Contact Chemistry of a Nanobody on the Helical Face of a Tetratricopeptide Repeat Protein

The surface covered by the binder is a patch of neighboring helices and one connecting loop, where aromatic side chains sit among acidic and polar ones. It belongs to a tetratricopeptide repeat protein from Cyanophyceae, of which the sequence below may be a single domain. Such repeats are pairs of packed helices that commonly mediate protein contacts. The binder is a nanobody, numbered sequentially along the chain shown. Structures and outcomes alike are computed, not measured: every verdict on binding is a prediction resting on how a modeled interface scores.

Target sequence: MKGKVLTGLGELSQLQNDYETAFSYHTQAIAILEKLGAKCDLAEAYYQLGLTYQETGELAQSQDDFNRAIKLWEQINAPKQMARVRESIKK
Starting nanobody sequence: QVQLQESGGGLVQAGGSLRLSCAASGNISSLLAVGWYRQAPGKERELVASIYSGGTLSYADSVKGRFTISRDNAKNTVYLQMNSLKPEDTAVYYCAARRRGSPVYSYNPLEYYDYWGQGTQVTVSS

Structure prediction before any mutation:
Amino acid sequence: MKGKVLTGLGELSQLQNDYETAFSYHTQAIAILEKLGAKCDLAEAYYQLGLTYQETGELAQSQDDFNRAIKLWEQINAPKQMARVRESIKK
Amino acid sequence: QVQLQESGGGLVQAGGSLRLSCAASGNISSLLAVGWYRQAPGKERELVASIYSGGTLSYADSVKGRFTISRDNAKNTVYLQMNSLKPEDTAVYYCAARRRGSPVYSYNPLEYYDYWGQGTQVTVSS
């Protein structure tokens, strides 16, 4: 619950072009979700972090986080989510 | 190391304009983003504007339409053009820069930036 809310706040901050705050929320979300072992929500947090890095032009870190999201969703057989990440990489 | 030197602060009447400069020196080829922050007495340091390596810009809501951030790569300088200044804009303005490869594992948004200037005072009188 708390980790998923933090991912949502990061996404909202990113949509408002407040990238420093978005990074802070995503960092907090990942720390919580890793401890919980919540692979689906953790993958979403990494995906959103990758999008944030994409917006700031930090493309190497963006790719790393997109790959982390793909690996997690692969582990839980979520091909729809993997496809969503791959579409974002093409941008 | 990177050093940041702010200039252009001062006293100005409400409605006036100032242009702040942030000159970077040292190992500047490693910089990705530059931002302007401000801190008024008794308040937290807050983001004013940032310019990122890909050209993306970000502004605080309170300054949108009045302030413009820009970069001159030839001079390794970032500017903050401040128009239609209000007394509420009175603060010490700090330049901050992020280096390439810096990890972002912090709960504090300010830690996105690795280097900080000493600050320049902007005072807007009524």

In the starting model, the second and third binding loops (CDR2 and CDR3) do most of the work. They gather around the target's Tyr19, Glu20, Phe23 and Tyr53, and reach Thr56 and Glu58 at the edge. Each round below mutates the parent, the best design so far.

1. The first round combines N108V and Y112R, both in CDR3. Asn108 only grazes the target's Ser24, whereas Tyr112 packs on Glu20 and Phe23 and hydrogen-bonds to Glu58. The double mutant scores far below the parent, which is kept. The model offers no reliable placement, so no new contacts can be read. Arginine could in principle pair with the acids, but it lacks the aromatic ring that faces Phe23, a possible reason for the drop.

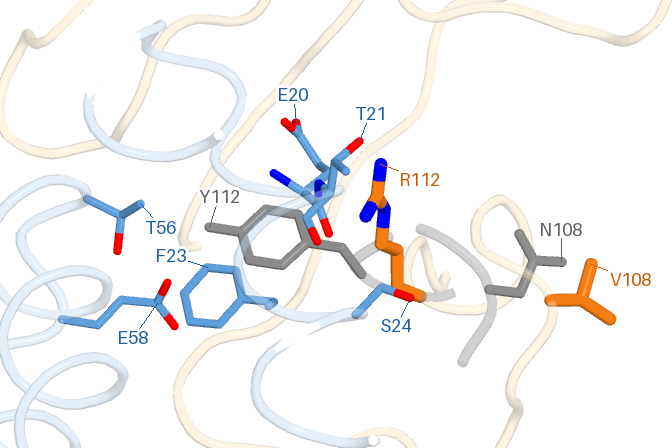
Close-up of Y112R and N108V laid onto the earlier design's pose, with old side chains gray, new ones orange and target residues blue, among them Glu20, Phe23 and Glu58. Each close-up shows one of several predicted models, with close polar atoms joined by dashes; some don't hold up in repeat predictions, and the text doesn't count them.

2. Here R98H joins Y112K in CDR3. Arg98 packs on the target's Glu58 and forms a salt bridge with it; Tyr112 holds the contacts already described. The calculation strongly disfavors the pair, and the parent stays. Again the pose is too uncertain to interpret. Lysine, like arginine, brings charge without a ring, and histidine is a less dependable positive charge opposite Glu58; either change may contribute.

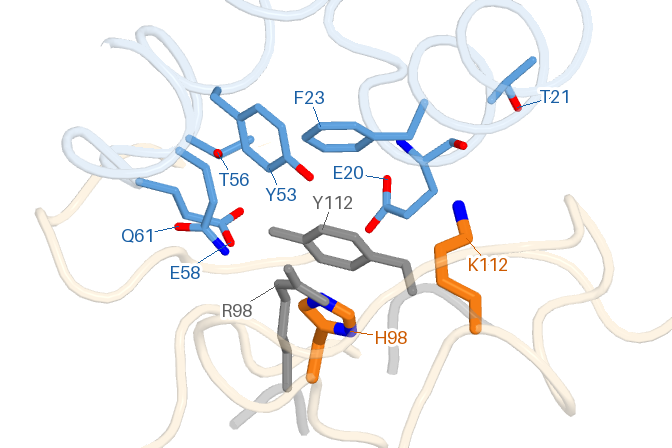
Close-up of Y112K and R98H laid onto the earlier design's pose, near target residues Glu20, Phe23 and Glu58.

3. Three mutations come together: S53G in CDR2, with S106G and Y112R in CDR3. The side chain of Ser53 hydrogen-bonds to the backbone of the target's Thr56, Ser106 lies loosely near Ser24 and Thr27, and Tyr112 is unchanged from the start. Predicted binding weakens greatly, so the parent remains. No trustworthy interface emerges. Glycine has no hydroxyl to replace Ser53's bond, and arginine again removes a ring, but the separate effects cannot be divided.

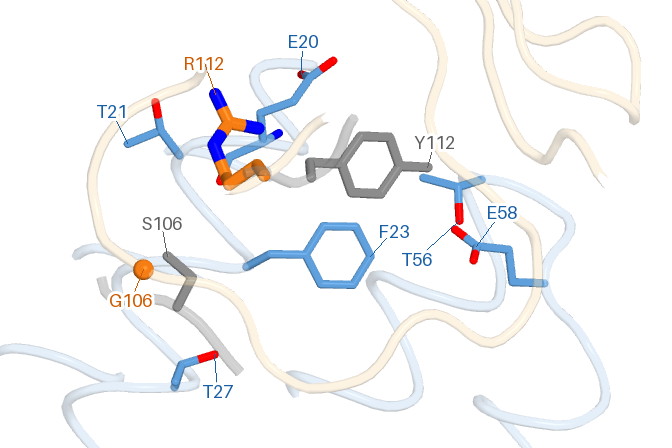
Close-up of Y112R and S106G laid onto the earlier design's pose, near target residues Glu20, Phe23, Thr27 and Glu58.

4. This round changes CDR3 alone, through Y107W, P109T and Y112F. Tyr107 packs on the target's Thr27 and Gln28 while its backbone bonds to Ser24; Pro109 packs on Glu20, Thr21 and Ser24; Tyr112 touches Glu20, Phe23 and Glu58. The triple mutant falls far below the parent and is dropped. Its modeled position is not dependable. Tryptophan's extra bulk may fit poorly, though nothing here separates it from the other two mutations.

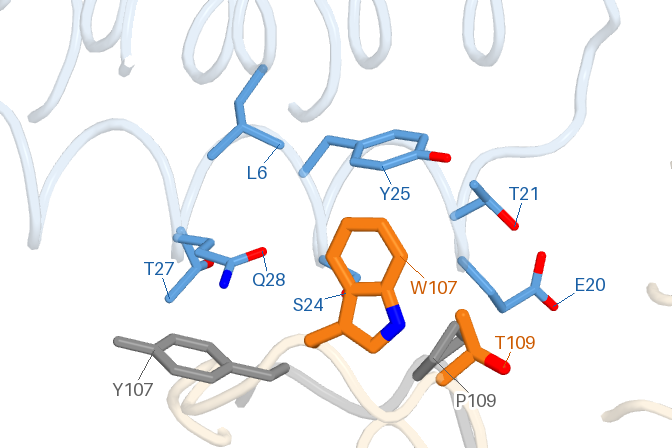
Close-up of Y107W and P109T, with target residues Glu20, Thr21, Ser24, Thr27 and Gln28 among those drawn.

5. Two neighbors in CDR2 change, Y52R and S53D. Tyr52 packs on the target's Tyr19 and Thr56 and hydrogen-bonds to Glu20, beside the bond from Ser53 to the backbone of Thr56. A large loss is computed, leaving the parent in place. The new contacts cannot be assigned with confidence. One plausible factor is aspartate's negative charge in a neighborhood that already holds Glu20, Glu55 and Glu58.

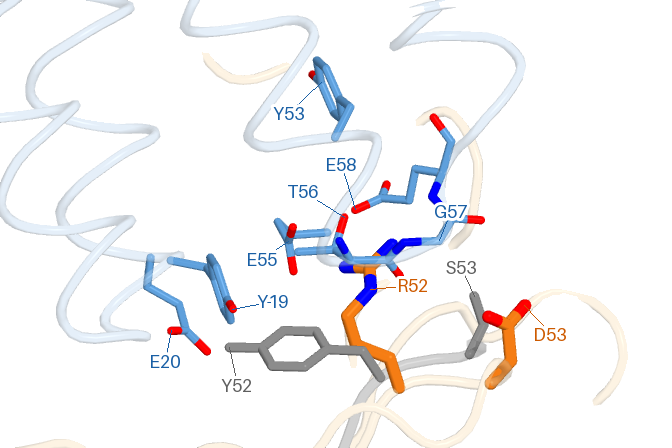
Close-up of Y52R and S53D laid onto the earlier design's pose, near target residues Tyr19, Glu20, Glu55 and Thr56.

6. L32I in CDR1 is paired with Y112F in CDR3. Leu32 packs on the target's Glu58, the same residue that receives a hydrogen bond from Tyr112. Despite two conservative swaps, the design scores far below the parent, which carries on. No firm pose is found. Phenylalanine gives up a hydroxyl and isoleucine merely reshapes a greasy side chain, so the contacts do not account for a drop of this size.

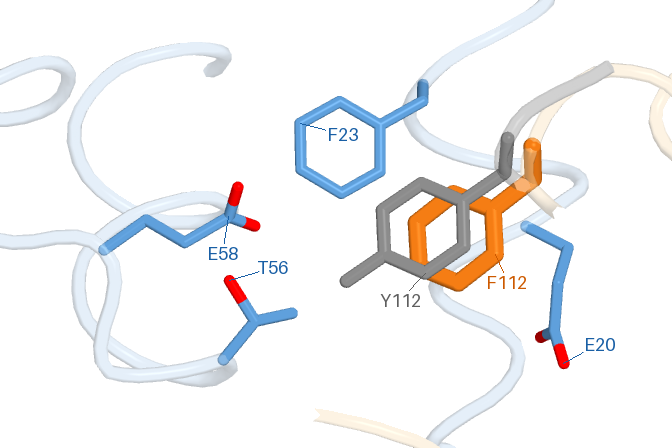
Close-up of Y112F, with target residues Glu20, Phe23, Thr56 and Glu58.

7. S53A in CDR2 accompanies Y113I in CDR3. Ser53 bonds to the backbone of the target's Thr56, and Tyr113 both packs on Glu20 and hydrogen-bonds to it. Together they are heavily disfavored by the calculation; the parent is retained. The complex is not modeled with assurance. Each mutation deletes a hydroxyl that makes a polar contact, which probably matters, although their shares are unknown.

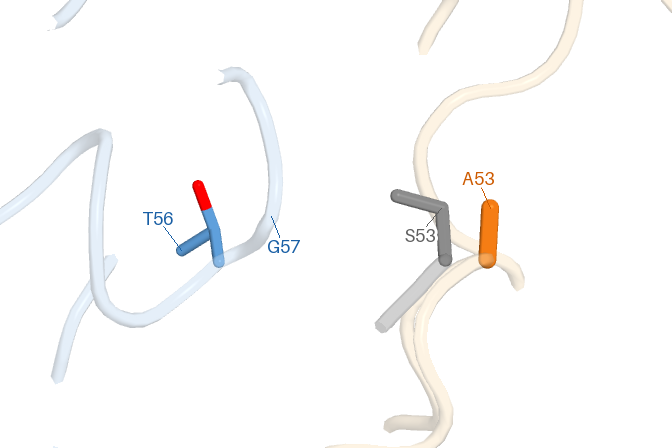
Close-up of S53A laid onto the earlier design's pose, near target residues Thr56 and Gly57.

8. P103R and V104Y sit side by side in CDR3. Pro103 has no steady contact, while Val104 packs on the target's Phe23 and Tyr53 and makes a backbone hydrogen bond to Thr27. The pair scores above the parent, and both mutations are carried forward. Arg103 now forms a salt bridge with Asp65, though it lies near the like-charged Arg68. Tyr104 packs on Phe23 and Ser24, its backbone bonding to Tyr53, while Ser53 loses its bond to Thr56. New charge pairing and a larger aromatic surface likely outweigh that loss.

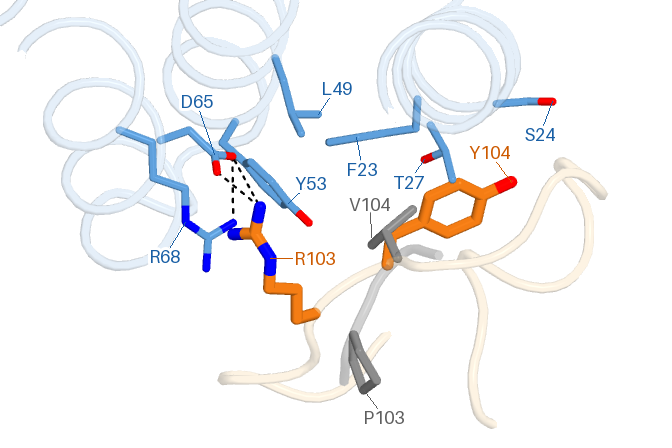
Close-up of V104Y and P103R, with target residues Phe23, Tyr53, Asp65 and Arg68 among those drawn.

9. L32F in CDR1 is tried with Y52F in CDR2. Leu32 packs on the target's Glu58; Tyr52 packs on Tyr19 and Thr56 and bonds to Glu20. The result is predicted to bind less well than the parent, which stands. Phe32 spreads over Thr56, Gly57 and Glu58, and the binder's Leu47 gains packing on Glu20, but Phe52 keeps only its packing. The lost hydrogen bond is a possible cause, though the contact changes are mixed.

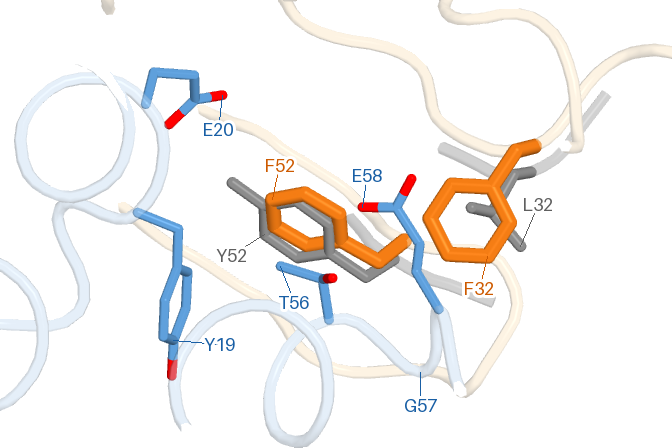
Close-up of Y52F and L32F, with target residues Tyr19, Glu20, Thr56 and Glu58 among those drawn.

10. S50G in CDR2 meets G101P in CDR3. Ser50 hydrogen-bonds to the target's Glu20, and Gly101 lightly brushes Gln61. The calculation finds this design about level with the parent, which is not replaced. Gly50 touches nothing steadily, but Tyr52 now packs on Glu20. Pro101 makes a backbone hydrogen bond to Gln61 as Ser102 loses its own, and Tyr104 leaves Ser24. Small gains and losses seem to cancel.

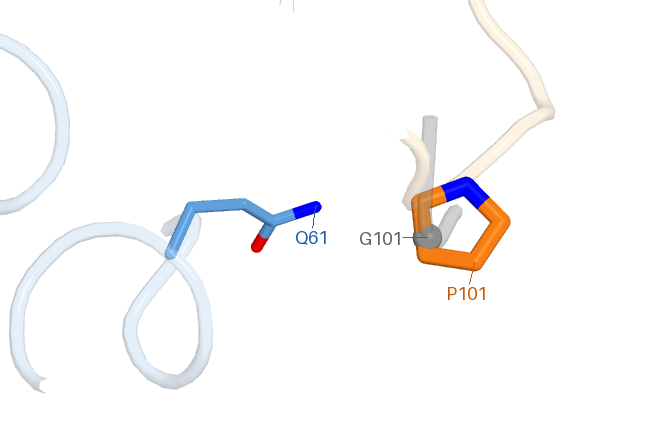
Close-up of G101P, with target residue Gln61.

11. Both mutations fall in CDR3: Y105W and Y113V. Tyr105 lies at the margin of the target's Thr27, while Tyr113 packs on Glu20 and hydrogen-bonds to it. The parent scores higher and keeps its place. Trp105 remains marginal and Val113 has no steady contact. Leu47 gains packing on Glu20 and Ser58 gains contacts with Tyr19, but Tyr52, Arg98 and Tyr104 each lose packing. Valine cannot supply tyrosine's ring or hydroxyl, a likely part of the decline.

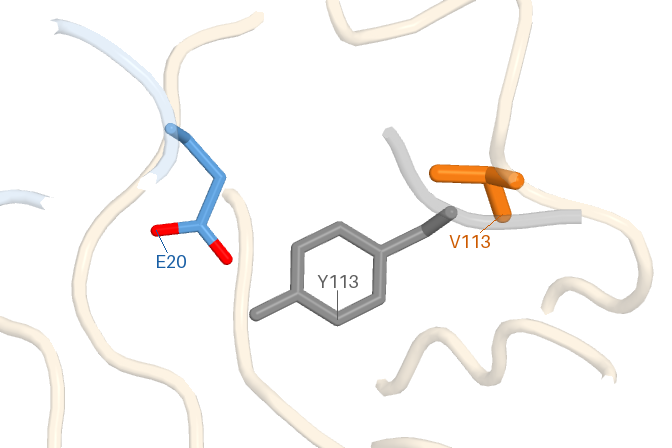
Close-up of Y113V, with target residue Glu20.

12. CDR2 receives Y52F, T56V and S58N. Tyr52 packs on the target's Tyr19 and Thr56 and bonds to Glu20; the binder's Thr56 packs on Tyr19 and bonds to the backbone of Glu55; Ser58 packs on Asn17 and bonds to its backbone. This combination is favored over the parent, and all three mutations are kept. Phe52 packs on Tyr19, Glu20 and Thr56, Val56 stays on Tyr19, and Asn58 adds a bond to Glu20. Ser53 regains its bond to Thr56, while the backbones of Gly54 and Leu57 bond to Thr56 and Asn17. The longer polar side chain of Asn58 may offset the hydroxyl lost at 52.

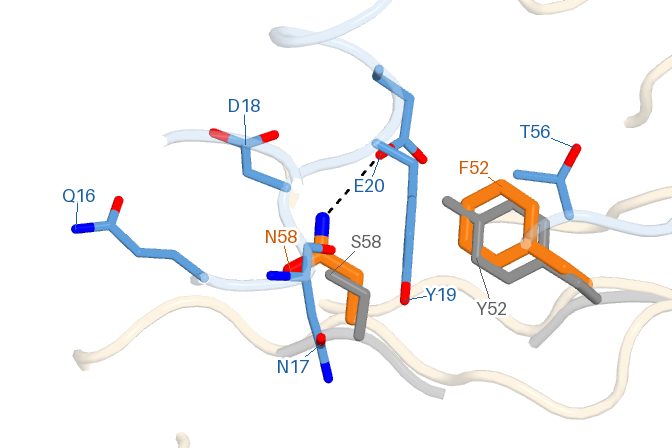
Close-up of Y52F and S58N, with target residues Asn17, Tyr19, Glu20 and Thr56 among those drawn.

13. F52Y restores the original CDR2 residue alongside Y104S in CDR3. Phe52 packs on the target's Tyr19, Glu20 and Thr56; Tyr104 packs on Phe23 and Ser24 and bonds through its backbone to Tyr53. The outcome lies far below the parent, which survives. Tyr52 recovers a bond to Glu20, yet Ser104 touches nothing steadily, and bonds from Ser53, Gly54 and Asn58 vanish. Small, polar serine cannot replace an aromatic ring, which probably contributes.

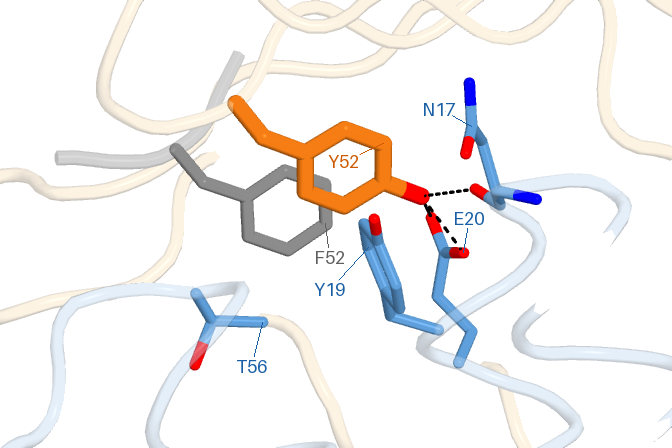
Close-up of F52Y, with target residues Asn17, Tyr19, Glu20 and Thr56.

14. S50P in CDR2 and Y112N in CDR3 both address the target's acids. Ser50 bonds to Glu20; Tyr112 packs on Glu20, Phe23 and Glu58 and bonds to Glu58. The calculation rates the pair far beneath the parent, so neither is adopted. The binding mode is unresolved. Asparagine is polar but has no ring, and proline lacks serine's hydroxyl; both could hurt.

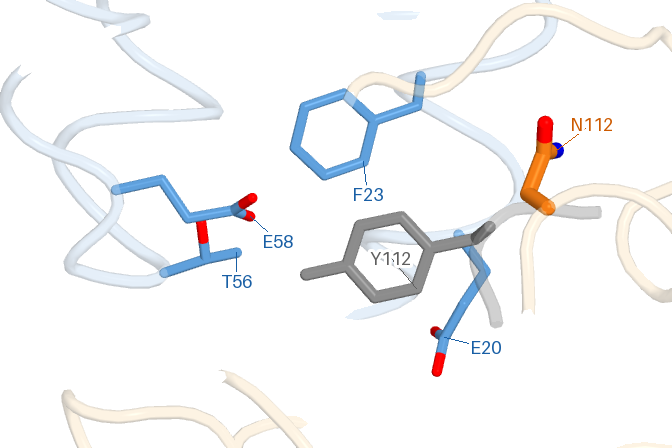
Close-up of Y112N laid onto the earlier design's pose, near target residues Glu20, Phe23, Thr56 and Glu58.

15. F52L in CDR2 is combined with R98S in CDR3. Phe52 packs on the target's Tyr19, Glu20 and Thr56, and Arg98 has its salt bridge with Glu58. Predicted binding is much weaker, and the parent persists. The model gives no contacts worth trusting. Leucine is greasy but not aromatic, and serine carries no charge for Glu58, so both mutations are suspects.

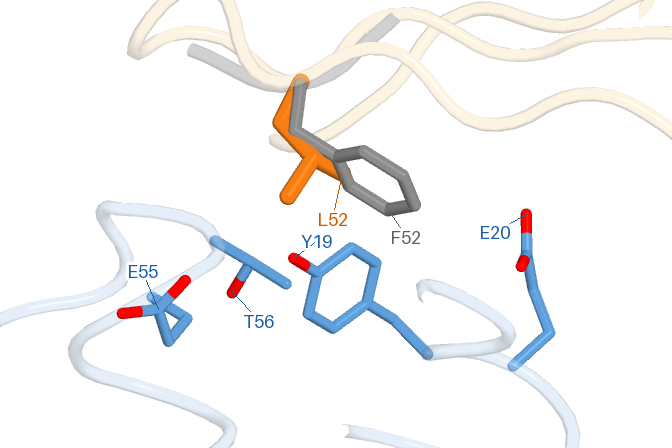
Close-up of F52L laid onto the earlier design's pose, near target residues Tyr19, Glu20, Glu55 and Thr56.

16. G54H in CDR2 is tested with P109L in CDR3. The backbone of Gly54 hydrogen-bonds to that of the target's Thr56, and Pro109 packs on Glu20 and Ser24. The double mutant scores far below the parent and goes no further. Its placement is unreliable. Histidine puts a bulky side chain where glycine has none, which may crowd the site, but leucine's part remains open.

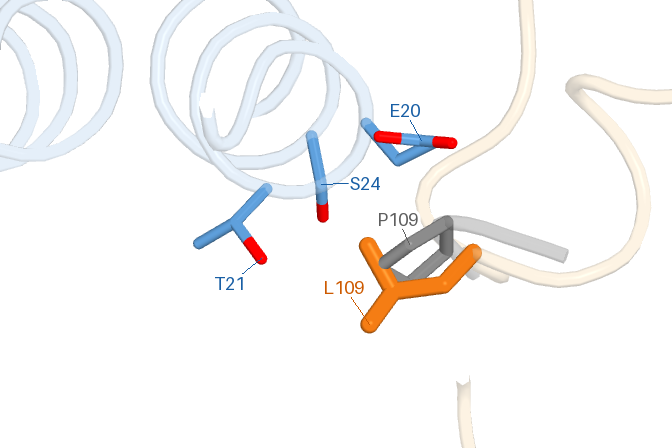
Close-up of P109L, with target residues Glu20, Thr21 and Ser24.

17. L32F in CDR1 and Y112F in CDR3 now appear together. Leu32 packs on the target's Glu58; Tyr112 packs on Glu20, Phe23 and Glu58 and bonds to Glu58. The design scores above the parent, and both mutations are carried forward. Phe32 packs on Phe23, Thr56 and Glu58, while Phe112 keeps Glu20 and Phe23. Arg100 bonds to the backbone of Gly57, and Gly101 makes a backbone bond to Glu58, whereas Arg98 loses its contacts with Glu58. Added aromatic packing plausibly compensates for the lost polar contacts.

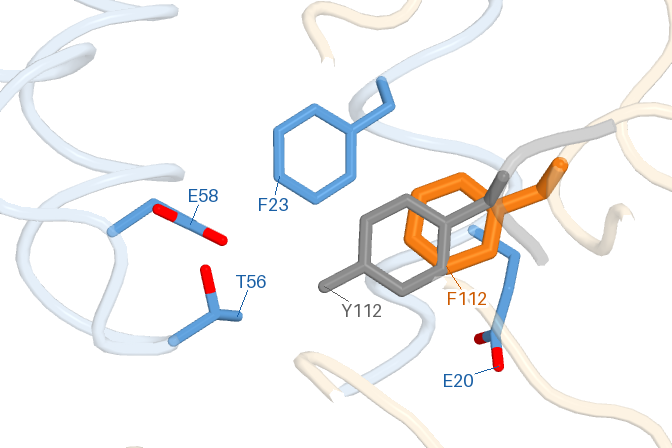
Close-up of Y112F, with target residues Glu20, Phe23, Thr56 and Glu58.

18. L57P in CDR2 is joined by R103G in CDR3. Leu57 has slight contact with the target's Asn17 and Tyr19; Arg103 holds the salt bridge with Asp65. Predicted binding weakens sharply, and the parent is unchanged. Neither new residue has a steady contact. Phe32 reaches Tyr53 and Tyr105 packs on Thr27, but Val56 leaves Glu55, and the bonds from Asn58 to Glu20 and Arg100 to Gly57 disappear. Glycine cannot carry the charge that pairs with Asp65, a likely contributor.

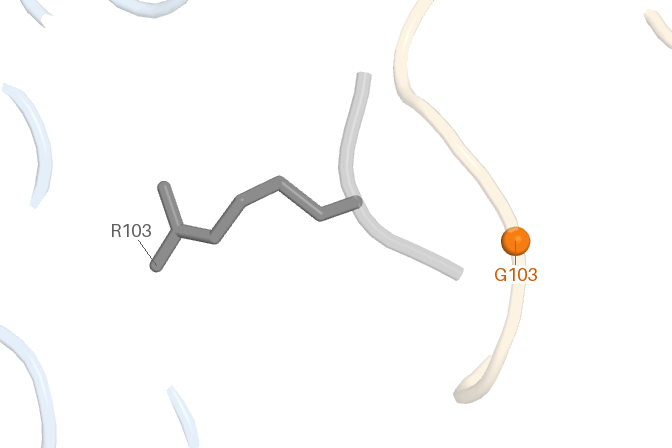
Close-up of R103G, with the old binder laid onto the new pose and no target residue close enough to be drawn.

The best design overall is therefore the product of round 17, carrying L32F, Y52F, T56V, S58N, P103R, V104Y and Y112F. It scores far above the starting nanobody, with a confidently modeled interface.

Final nanobody sequence: QVQLQESGGGLVQAGGSLRLSCAASGNISSLFAVGWYRQAPGKERELVASIFSGGVLNYADSVKGRFTISRDNAKNTVYLQMNSLKPEDTAVYYCAARRRGSRYYSYNPLEFYDYWGQGTQVTVSS

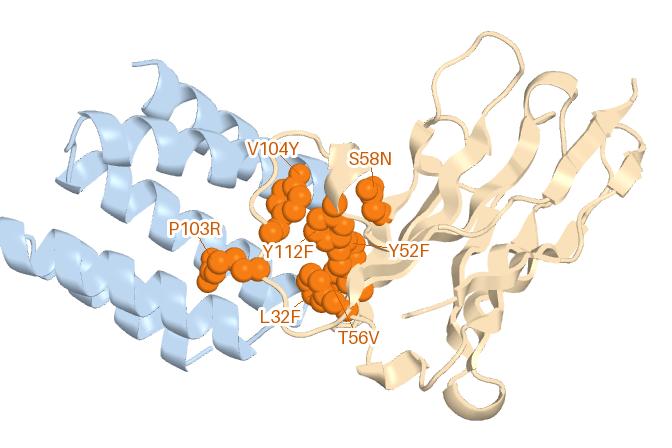
The whole final complex, with the target pale blue, the binder pale orange and the side chains that differ from the start shown as orange spheres.

What this target wants, as far as the predictions favor anything, is an aromatic core with polar contacts around it. Binder positions 32, 52, 104 and 112 supply the rings that meet Tyr19, Phe23 and Thr56. Phenylalanine suits 32, 52 and 112 in the final setting, but it also occurs there in lower-scoring combinations, so its value depends on its partners. Arginine, lysine or asparagine at 112, arginine or leucine at 52, and serine at 104 all occur in designs that score far lower.

Around this core, the predictions favor arginine at 103 facing Asp65, serine at 53 for the backbone of Thr56, tyrosine at 113 for Glu20, and asparagine at 58 for Asn17 and Glu20. Proline at 109 and glycine at 54 are also best left alone. Position 50 looks more forgiving, since glycine there accompanies an unchanged score, though proline does not fare well. Arg98 is less clear: its replacements accompany large losses, yet its contacts are absent from the best model. Because every round mixes mutations, these are leanings rather than isolated effects. The main things to avoid are replacing core rings with charged or small polar side chains, adding negative charge near the target's acids, and removing the hydroxyls at 53 and 113.